# Supplementary Note: Stepwise Mutation of a Nanobody Against a NifU-Related Protein

The target is a bacterial protein of the NifU family (nitrogen fixation protein NifU and related proteins), whose members act as scaffolds for iron-sulfur cluster assembly; the chain used here may be a single domain. The binder is a nanobody of 122 residues. Every structure and every binding outcome below is a computer prediction, and none has been measured.

Target sequence: MIDDLRELYQEVILDHGKNPRNFRHPDDANREAKGENPMCGDRFMVYLTLKDGVVDDVAFQGRGCAISTASASMMTELVHGKTAEEAETLFHAFHELCTQDEPDIPEGVDDETMEKLMVMSGVRQFPVRVKCATLAWHAMNAALHGEATASSDQY

Starting binder sequence: QVQLQESGGGLVQAGGSLRLSCAASGNTSRTFVMGWYRQAPGKEREFVASIMRAGYSAYADSVKGRFTISRDNAKNTVYLQMNSLKPEDTAVYYCAVYPLRRYPYYDLEQYWGQGTQVTVSS

Predicted structure:
């Protein structure tokens, strides 16, 4: 029922919030972008190492609520090893899950990735929290395009 | 259409152990969340444990530290290792599954098994 799904969601948030993956400043990043949500004070830098159009490394640093930190942590695991095009597709898929009743998700998203996106999309019930969940993803997408900051009006 | 087959129930003395299994099959073989619920006579069905494909798990307070849930994604099978069993654990145990859908998380519906009896004698 919903209560058991909520407890699983909380376990994912606690794990990734307490032990964020790829929470570091890498030496060899060739793209970076800042995401900032001034309404709640969340602030992240996302670092990418793009080699031949592939995300060879991805990391982040900053401060945020448990939801934004967990989302950033999970994002780094999901986009590692993906092409820039695939990483952008995952960003749009996650945004669709967070904002749409009828999300338009490409068939190429694998089951393990889809499960993690589905868990984090639980923020959809709380529109204010959607900005928290998507902040690091917006910064990642900005970094893919060589932009230094994510636009606040894209949230 | 997901079909669920529980097994592993039975009679055991207090302090003993049992391992339940539940295999999922059917048209939608891919599973998102698998879990266990139980219902004692005259009581409402209650949550016991659940697990994601990625291995994250949750437990009811009454079973934490005694029960362990696990899954084999290749076999679409969930397991419940029940240790240090108490007479209060006596119930019909039901397997339940949320299917993997390309759909918002909170709108999912569960599928249920027929149940397996666990009886813990004092």
């Amino acid at each position: 029922m919903i209560d058991d799904l909520r407890e699983l969601y909380q376990e994912v948030i606690l794990d990734h919030g307490k032990n964020p993956r790829n929470f570091r400043h890498p030496d060899d990043a060739n793209r970076e972008a800042k995401g900032e949500n001034p309404m709640c004070g969340d602030r992240f830098m996302v670092y990418l190492t793009l080699k031949d159009g592939v995300v060879d490394d991805v990391a982040f640093q900053g401060r945020g609520c448990a939801i934004s930190t967990a989302s950033a942590s999970m994002m780094t695991e999901l986009v590692h090893g993906k092409t820039a095009e695939e990483a952008e597709t995952l960003f749009h898929a996650f945004h669709e899950l967070c904002t749409q009743d009828e999300p338009d998700i490409p068939e190429g998203v694998d089951d393990e990735t889809m499960e993690k996106l589905m868990v984090m999309s639980g923020v959809r019930q709380f529109p204010v929290r959607v900005k928290c969940a998507t902040l690091a993803w917006h910064a990642m997408n900005a970094a893919l395009h060589g932009e230094a900051t994510a636009s606040s009006d894209q949230y | 259409q997901v079909q669920l087959q529980e097994s592993g129930g039975g009679l055991v003395q207090a302090g003993g152990s049992l391992r339940l299994s539940c295999a999922a099959s059917g048209n939608t073989s891919r599973t998102f969340v698998m879990g266990w619920y139980r219902q004692a006579p005259g009581k409402e069905r209650e949550f016991v444990a659940s697990i994601m494909r990625a291995g994250y798990s949750a437990y009811a307070d009454s079973v934490k530290g005694r029960f362990t849930i696990s899954r084999d994604n290749a076999k679409n099978t969930v397991y419940l290792q029940m240790n240090s069993l108490k007479p209060e654990d006596t119930a019909v145990y039901y397997c339940a599954v949320y299917p993997l859908r390309r759909y918002p998380y909170y709108d999912l519906e569960q599928y249920w098994g027929q149940g397996t009896q666990v009886t813990v004698s004092s």

Residues are numbered sequentially along each chain, not by an antibody scheme. The site is built mainly from two target helical stretches, one from Ile2 to His16 and one from Asp111 to Gln125, with loop residues such as Met1, Pro103 and Ile105 at the edge. It mixes a greasy surface (Leu5, Leu8, Met118, Val119) with acidic residues (Asp111, Glu112, Glu115).

In the starting model, binder CDR1 and CDR2 lie over both helices, and CDR3 reaches toward the loops. Each round below applies its mutations to the template, meaning the best design so far.

## 1. M52K + Y98M + L100R

For the binder in complex with the target, the M52K + Y98M + L100R variant is predicted to be a strongly affinity-reducing change. In the template, Met52 in CDR2 sits against target Leu8, Val12, Glu115 and Val119. In CDR3, Tyr98 packs against target Met1 and Leu5 and hydrogen-bonds to Asp4 and the backbone of Met1, while Leu100 covers Asp111, Glu115 and Met118. The variant has no reliably modelled placement, so its new contacts cannot be read. One likely factor is that Lys52 and Arg100 put charge where nonpolar side chains met a largely greasy surface. The template is unchanged.

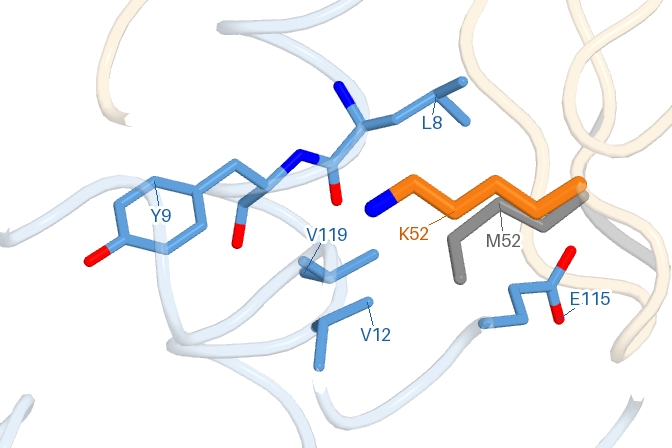
M52K laid onto the earlier design's pose, with the old side chain in gray, the new one in orange and target residues Leu8, Tyr9, Val12, Glu115 and Val119 in blue. These views use one predicted model apiece and draw its polar contacts as dashes; the description keeps to bonds found in a majority of the models.

## 2. Y56N + Y105M + Q110N

With Y56N + Y105M + Q110N, the association of this binder with the target is predicted to deteriorate sharply. Tyr56 in CDR2 initially packs on target Glu11, Val12 and Asp15 and hydrogen-bonds to Asp15 and His16; Asn56 keeps only Val12. In CDR3, Tyr105 loses its packing on target Leu5 and its hydrogen bond to that residue's backbone, and Gln110 loses Met1. Neither Met105 nor Asn110 finds a lasting partner. The short Asn56 side chain probably cannot span the surface that Tyr56 covers, though the three effects cannot be separated. None of the mutations is kept.

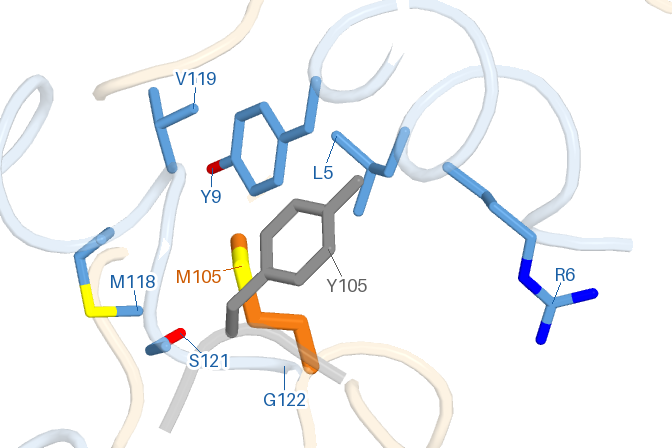
Y105M in close-up, with target residues Leu5, Arg6, Tyr9, Met118, Val119, Ser121 and Gly122.

## 3. M52I + R102Y + Y106V

Entry M52I + R102Y + Y106V — predicted effect: strongly unfavorable for binding. Ile52 retains target Leu8 but gives up Val12, Glu115 and Val119. In CDR3, Arg102 loses its salt bridge with target Glu107 and its side-chain hydrogen bonds to the backbone of Ile105 and Pro106; Tyr102 makes only glancing contact nearby. Val106 no longer reaches Gln125. The binder also shifts, and Arg53 gains a salt bridge with target Glu115 that evidently does not compensate. The shorter, branched Ile52 may simply cover less of the helices than Met52. The template stands.

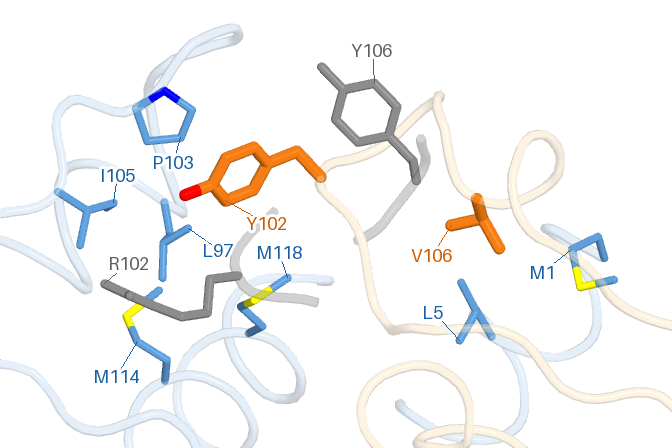
R102Y and Y106V, with the old binder laid onto the new pose and target residues Met1, Leu5, Leu97, Pro103, Ile105, Met114 and Met118.

## 4. V33F + L100S

The V33F + L100S mutant should, by prediction, bind the target about as well as the template does. Val33 in CDR1 packs on target Leu5 and Leu8. Phe33 keeps Leu5, drops Leu8 and adds Glu115, Met118 and Val119. In CDR3, Ser100 loses all the steady contacts that Leu100 makes with Asp111, Glu115 and Met118. The larger aromatic ring at position 33 may make up for the nonpolar surface lost at position 100. With no gain predicted, neither mutation is carried forward.

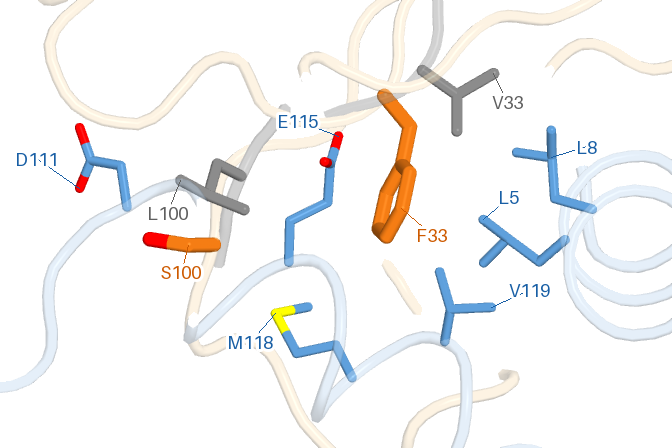
V33F and L100S in close-up, with target residues Leu5, Leu8, Asp111, Glu115, Met118 and Val119.

## 5. F32A + R102W + Y105W

For the binder in complex with the target, the F32A + R102W + Y105W variant is predicted to be an affinity-reducing change. Phe32 in CDR1 packs on target Glu115, Met118 and Val119, whereas Ala32 only grazes Glu115. Trp102 gives up the salt bridge with Glu107 and has just a slight contact with Met118. Trp105 leaves Leu5 for target Asp101 and Arg124. Losing the aromatic ring at position 32 plausibly costs nonpolar contact, but the other two changes may contribute. The template is retained.

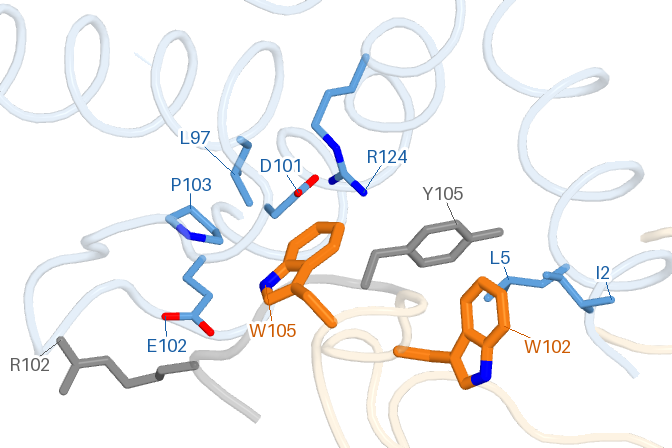
Y105W and R102W, with the old binder laid onto the new pose and target residues Ile2, Leu5, Leu97, Asp101, Glu102, Pro103 and Arg124.

## 6. R101Q + Y103S + Y105D

With R101Q + Y103S + Y105D, the association of this binder with the target is predicted to hold at about the same level. All three positions lie in CDR3. Residue 101 has only weak contact with target Met114 and Met118, as Arg or as Gln. Tyr103 also contributes little here, and Ser103 hydrogen-bonds to the backbone of Asp101. Asp105 loses Tyr105's contacts with Leu5, while neighboring Pro104 gains packing on target Arg124. Tyr105 therefore looks replaceable in this setting, perhaps because new contacts nearby offset its loss. The template remains as it was.

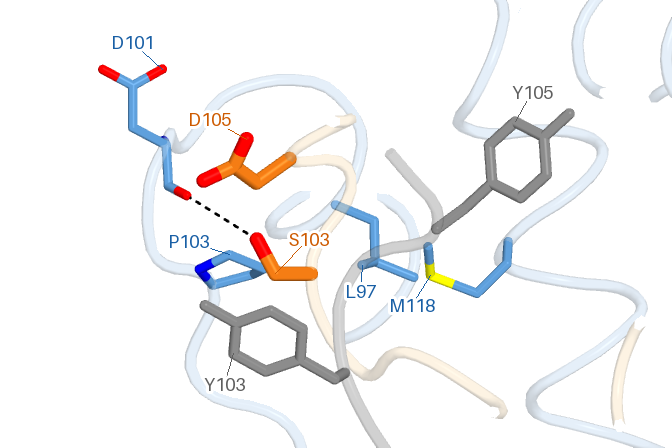
Y105D and Y103S, with the old binder laid onto the new pose and target residues Leu97, Asp101, Pro103 and Met118.

## 7. F32Q + R53L + Y56Q

Entry F32Q + R53L + Y56Q — predicted effect: unfavorable for binding. Gln32 is left with a faint contact to target Glu115. In CDR2, Leu53 keeps the backbone hydrogen bond to Glu115 and packs on Asp111 and Glu112. Gln56 keeps target Val12 but loses Glu11, Asp15 and His16. Two aromatic side chains are thus replaced by polar, flexible ones, which probably cover the helices less well. The separate contribution of R53L is unknown. These mutations are dropped.

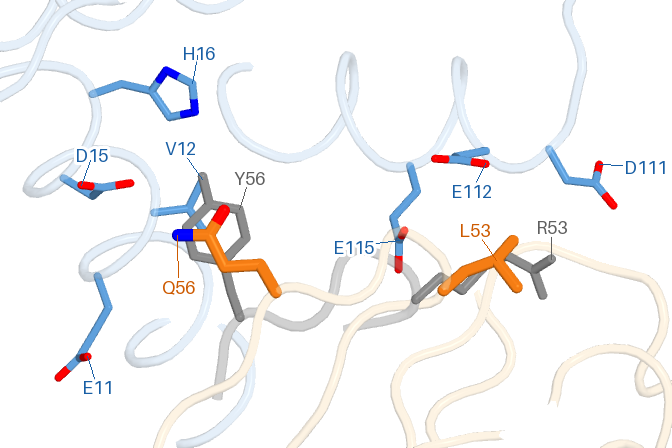
Y56Q and R53L in close-up, with target residues Glu11, Val12, Asp15, His16, Asp111, Glu112 and Glu115.

## 8. R102Y + Y106H

The R102Y + Y106H mutant should, by prediction, bind the target much as the template does. Tyr102 loses Arg102's salt bridge with target Glu107 and its other loop contacts, retaining a marginal touch on Met118. His106 no longer packs on Gln125. Elsewhere, Tyr37 loses its hydrogen bond to Asp4, and Tyr98 loses its contacts with Met1's backbone and Leu5. The listed contacts do not explain why binding is expected to hold despite these losses, but the charge pair with Glu107 appears dispensable in this context. The template does not change.

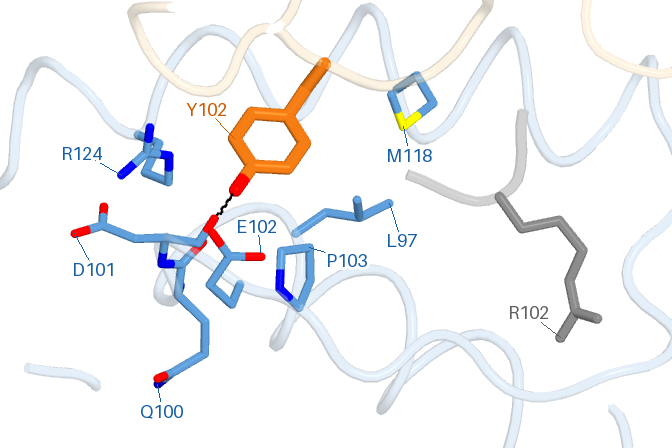
R102Y, with the old binder laid onto the new pose and target residues Leu97, Gln100, Asp101, Glu102, Pro103, Met118 and Arg124.

## 9. R30K + Y56V + R101Y

For the binder in complex with the target, the R30K + Y56V + R101Y variant is predicted to be a strongly affinity-reducing change. In the template, Arg30 in CDR1 forms a salt bridge with target Asp111, Tyr56 holds Glu11, Val12, Asp15 and His16, and Arg101 makes only light contact with Met114 and Met118. The variant's placement is too uncertain to show what replaces them. Val56 has neither the ring nor the hydroxyl of Tyr56, a plausible part of the cost. The template carries on unaltered.

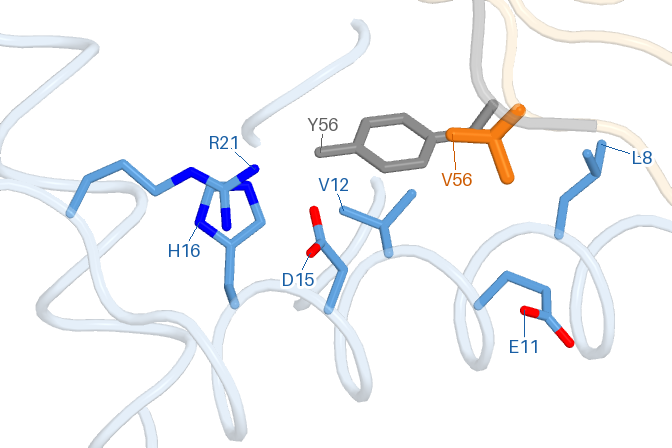
Y56V in close-up, with target residues Leu8, Glu11, Val12, Asp15, His16 and Arg21.

## 10. M52L + Y105P

With M52L + Y105P, the association of this binder with the target is predicted to improve. Leu52 keeps target Leu8 and Glu115, exchanging Val12 and Val119 for Tyr9. Pro105 still packs on Leu5 but lacks the hydrogen bond made by Tyr105. Nearby in CDR2, Arg53 gains packing and a salt bridge with target Asp111. That added charge pairing may help, although neither mutation can be credited alone. Both become part of the template.

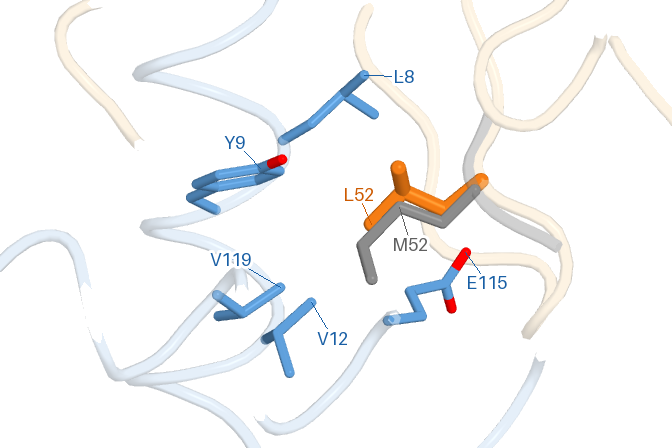
M52L in close-up, with target residues Leu8, Tyr9, Val12, Glu115 and Val119.

## 11. V33I + L100F + Y103D

Entry V33I + L100F + Y103D — predicted effect: unfavorable for binding. Ile33 packs on target Leu8, and Phe100 adds Asp111 to the contacts already made by Leu100 with Met114, Glu115 and Met118. In the current template, Tyr103 packs on Ile2, Leu5, Arg6, Tyr9 and Gln125 and hydrogen-bonds to Arg6; Asp103 keeps none of this. The binder shifts, and Arg53 loses its salt bridge with Asp111. Replacing a broad aromatic side chain with a small charged one at position 103 is a likely contributor. The template keeps Val33, Leu100 and Tyr103.

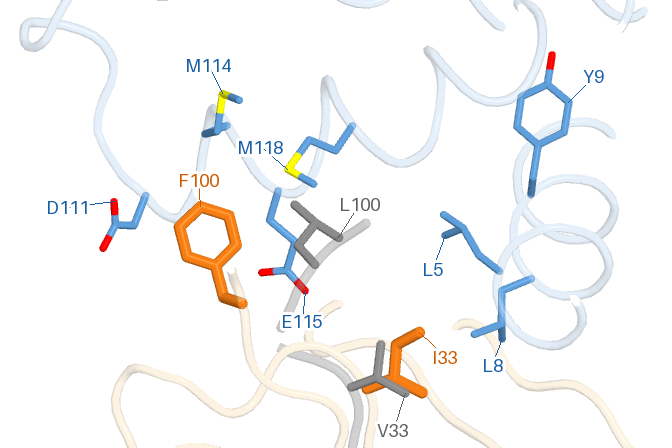
L100F and V33I in close-up, with target residues Leu5, Leu8, Tyr9, Asp111, Met114, Glu115 and Met118.

## 12. R53W + L100F + Q110I

The R53W + L100F + Q110I mutant should, by prediction, bind the target far less avidly than the template. Arg53 forms salt bridges with target Asp111 and Glu112 and a backbone hydrogen bond to Glu115; Trp53 has only slight contact with Glu112 and Glu115. Phe100 spreads over Leu5, Tyr9, Glu115, Met118 and Val119, and Ile110 still packs on Met1. Removing the positive charge that faces these acidic residues is a reasonable suspect, since the other two positions keep substantial contact. The template is left alone.

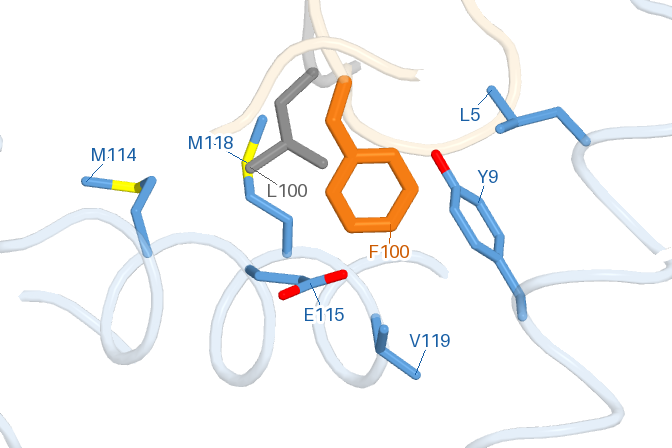
L100F in close-up, with target residues Leu5, Tyr9, Met114, Glu115, Met118 and Val119.

## 13. T31I + A58L + L108Y

For the binder in complex with the target, the T31I + A58L + L108Y variant is predicted to be an affinity-enhancing change. Residue 31 in CDR1 has no lasting target contact before or after. Leu58 in CDR2 keeps Glu7 and Leu8 and adds Asp4. In CDR3, Tyr108 exchanges target Met1 and Ile2 for Leu5. The pose shifts, and Arg30 gains hydrogen bonds with Val109 and Asp111 plus packing on Met114. Leu58's larger nonpolar surface may contribute, but the gain belongs to the set. All three mutations enter the template.

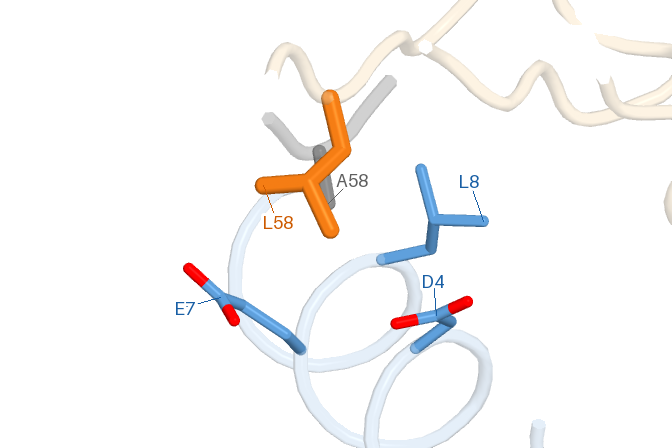
A58L in close-up, with target residues Asp4, Glu7 and Leu8.

## 14. L52M + L58A + Y106F

With L52M + L58A + Y106F, the association of this binder with the target is predicted to deteriorate sharply. Met52 trades target Tyr9 for Val119, and Ala58 loses Asp4. Phe106 packs on Pro103, where Tyr106 had only a loose contact with Gln125. The binder shifts again, and Arg30 loses its contacts with Val109 and Met114 and its backbone hydrogen bond to Asp111. The smaller Ala58 probably fills the site less well, but the size of the drop cannot be assigned to one residue. Leu52, Leu58 and Tyr106 remain in the template.

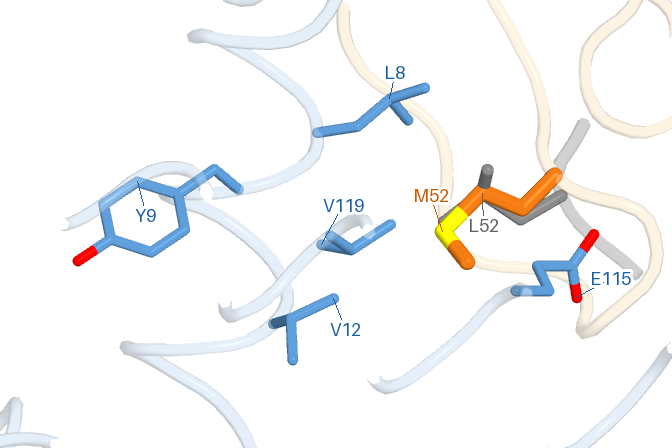
L52M in close-up, with target residues Leu8, Tyr9, Val12, Glu115 and Val119.

## 15. L58F + P104E + Y108R

Entry L58F + P104E + Y108R — predicted effect: unfavorable for binding. Phe58 touches the same target residues as Leu58: Asp4, Glu7 and Leu8. In CDR3, residue 104 makes only minor contact as either Pro or Glu, while Arg108 loses Tyr108's packing on Leu5. Arg102 gains contacts with Leu97, Gln100 and Asp101, yet the overall forecast is still poorer. A charged side chain at position 108 seems ill suited to nonpolar Leu5. No mutation is adopted.

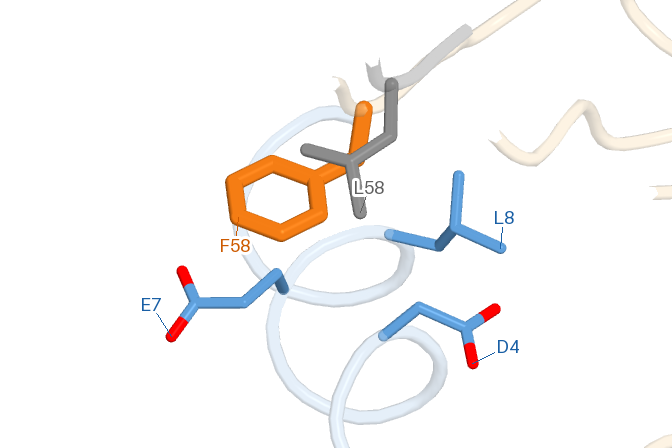
L58F in close-up, with target residues Asp4, Glu7 and Leu8.

## 16. F32G + P105Y + Y106G

The F32G + P105Y + Y106G mutant should, by prediction, bind the target less avidly than the template. Phe32 now packs on target Asp111, Met114 and Glu115, and Gly32 loses all three. Residues 105 and 106 start with only light contacts, to Met118 and Gln125, and have no steady ones afterward. Arg30 also loses its contacts with Val109 and Met114 and its backbone hydrogen bond to Asp111. With no side chain, Gly32 cannot supply the nonpolar surface of Phe32, a probable part of the loss. The template is not altered.

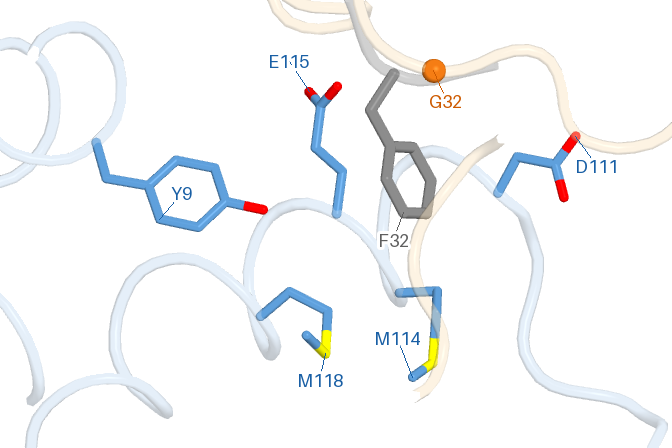
F32G in close-up, with target residues Tyr9, Asp111, Met114, Glu115 and Met118.

## 17. P104I + Y106F + Q110I

For the binder in complex with the target, the P104I + Y106F + Q110I variant is predicted to be an affinity-enhancing change. Ile104 packs on target Asp101 and Pro103, which Pro104 only brushed. Phe106 settles against Ile2, Leu5, Arg6, Tyr9 and Gly122, while Ile110 retains only a trace of Gln110's contact with Met1. Pro105 gains packing on Gly122. The added nonpolar contact from residues 104 and 106 is a plausible reason, though the three mutations are not tested separately. All three are carried forward.

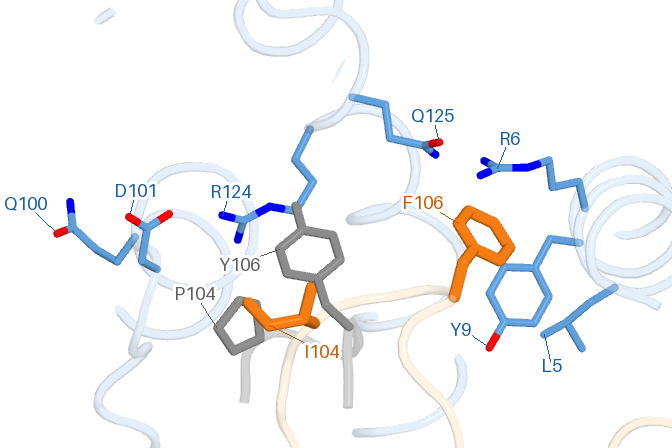
Y106F and P104I, with the old binder laid onto the new pose and target residues Leu5, Arg6, Tyr9, Gln100, Asp101, Arg124 and Gln125.

## The final design

The best design overall is the template after round 17. It carries T31I, M52L, A58L, P104I, Y105P, Y106F, L108Y and Q110I, and is predicted to bind far better than the starting nanobody.

Final binder sequence: QVQLQESGGGLVQAGGSLRLSCAASGNTSRIFVMGWYRQAPGKEREFVASILRAGYSLYADSVKGRFTISRDNAKNTVYLQMNSLKPEDTAVYYCAVYPLRRYIPFDYEIYWGQGTQVTVSS

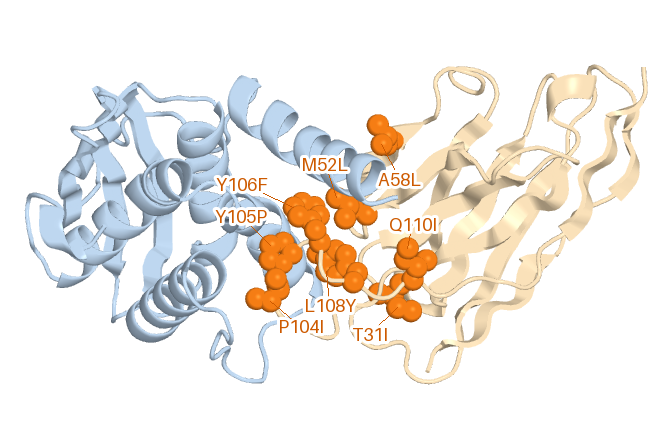
The whole final complex, with the target in pale blue, the binder in pale orange and the side chains that differ from the start as orange spheres.

## What this target wants from a binder

The predictions favor a nonpolar core flanked by positive charge. In CDR2, Leu52 and Leu58 cover target Leu8 and its neighbors. Lys, Ile and Met at position 52, and Ala and Phe at position 58, all appear in weaker variants, though always alongside other mutations.

Aromatic side chains are favored at positions 32 and 56. Every replacement tried there, Ala, Gln or Gly for Phe32 and Asn, Gln or Val for Tyr56, falls in a set predicted to bind less well. Tyr56 also offers a hydrogen bond to target Asp15.

Arg30 and Arg53 face the acidic stretch around target Asp111 and Glu112. Keeping positive charge at position 53 looks prudent, since both Leu and Trp accompany losses. Arg30 is less certain, because its only replacement, Lys, comes with two other changes.

CDR3 is more tolerant and more dependent on context. Arg102 seems replaceable, and position 105 accepts Asp in one neutral set and Pro in a favorable one. Ile104, Phe106 and Tyr108 supply nonpolar or aromatic contact in the final model, but Phe106 also appears in a much weaker combination, so its value depends on its surroundings. Charge at positions 100 and 108 is best avoided, as is Asp at 103 once Tyr103 is engaged.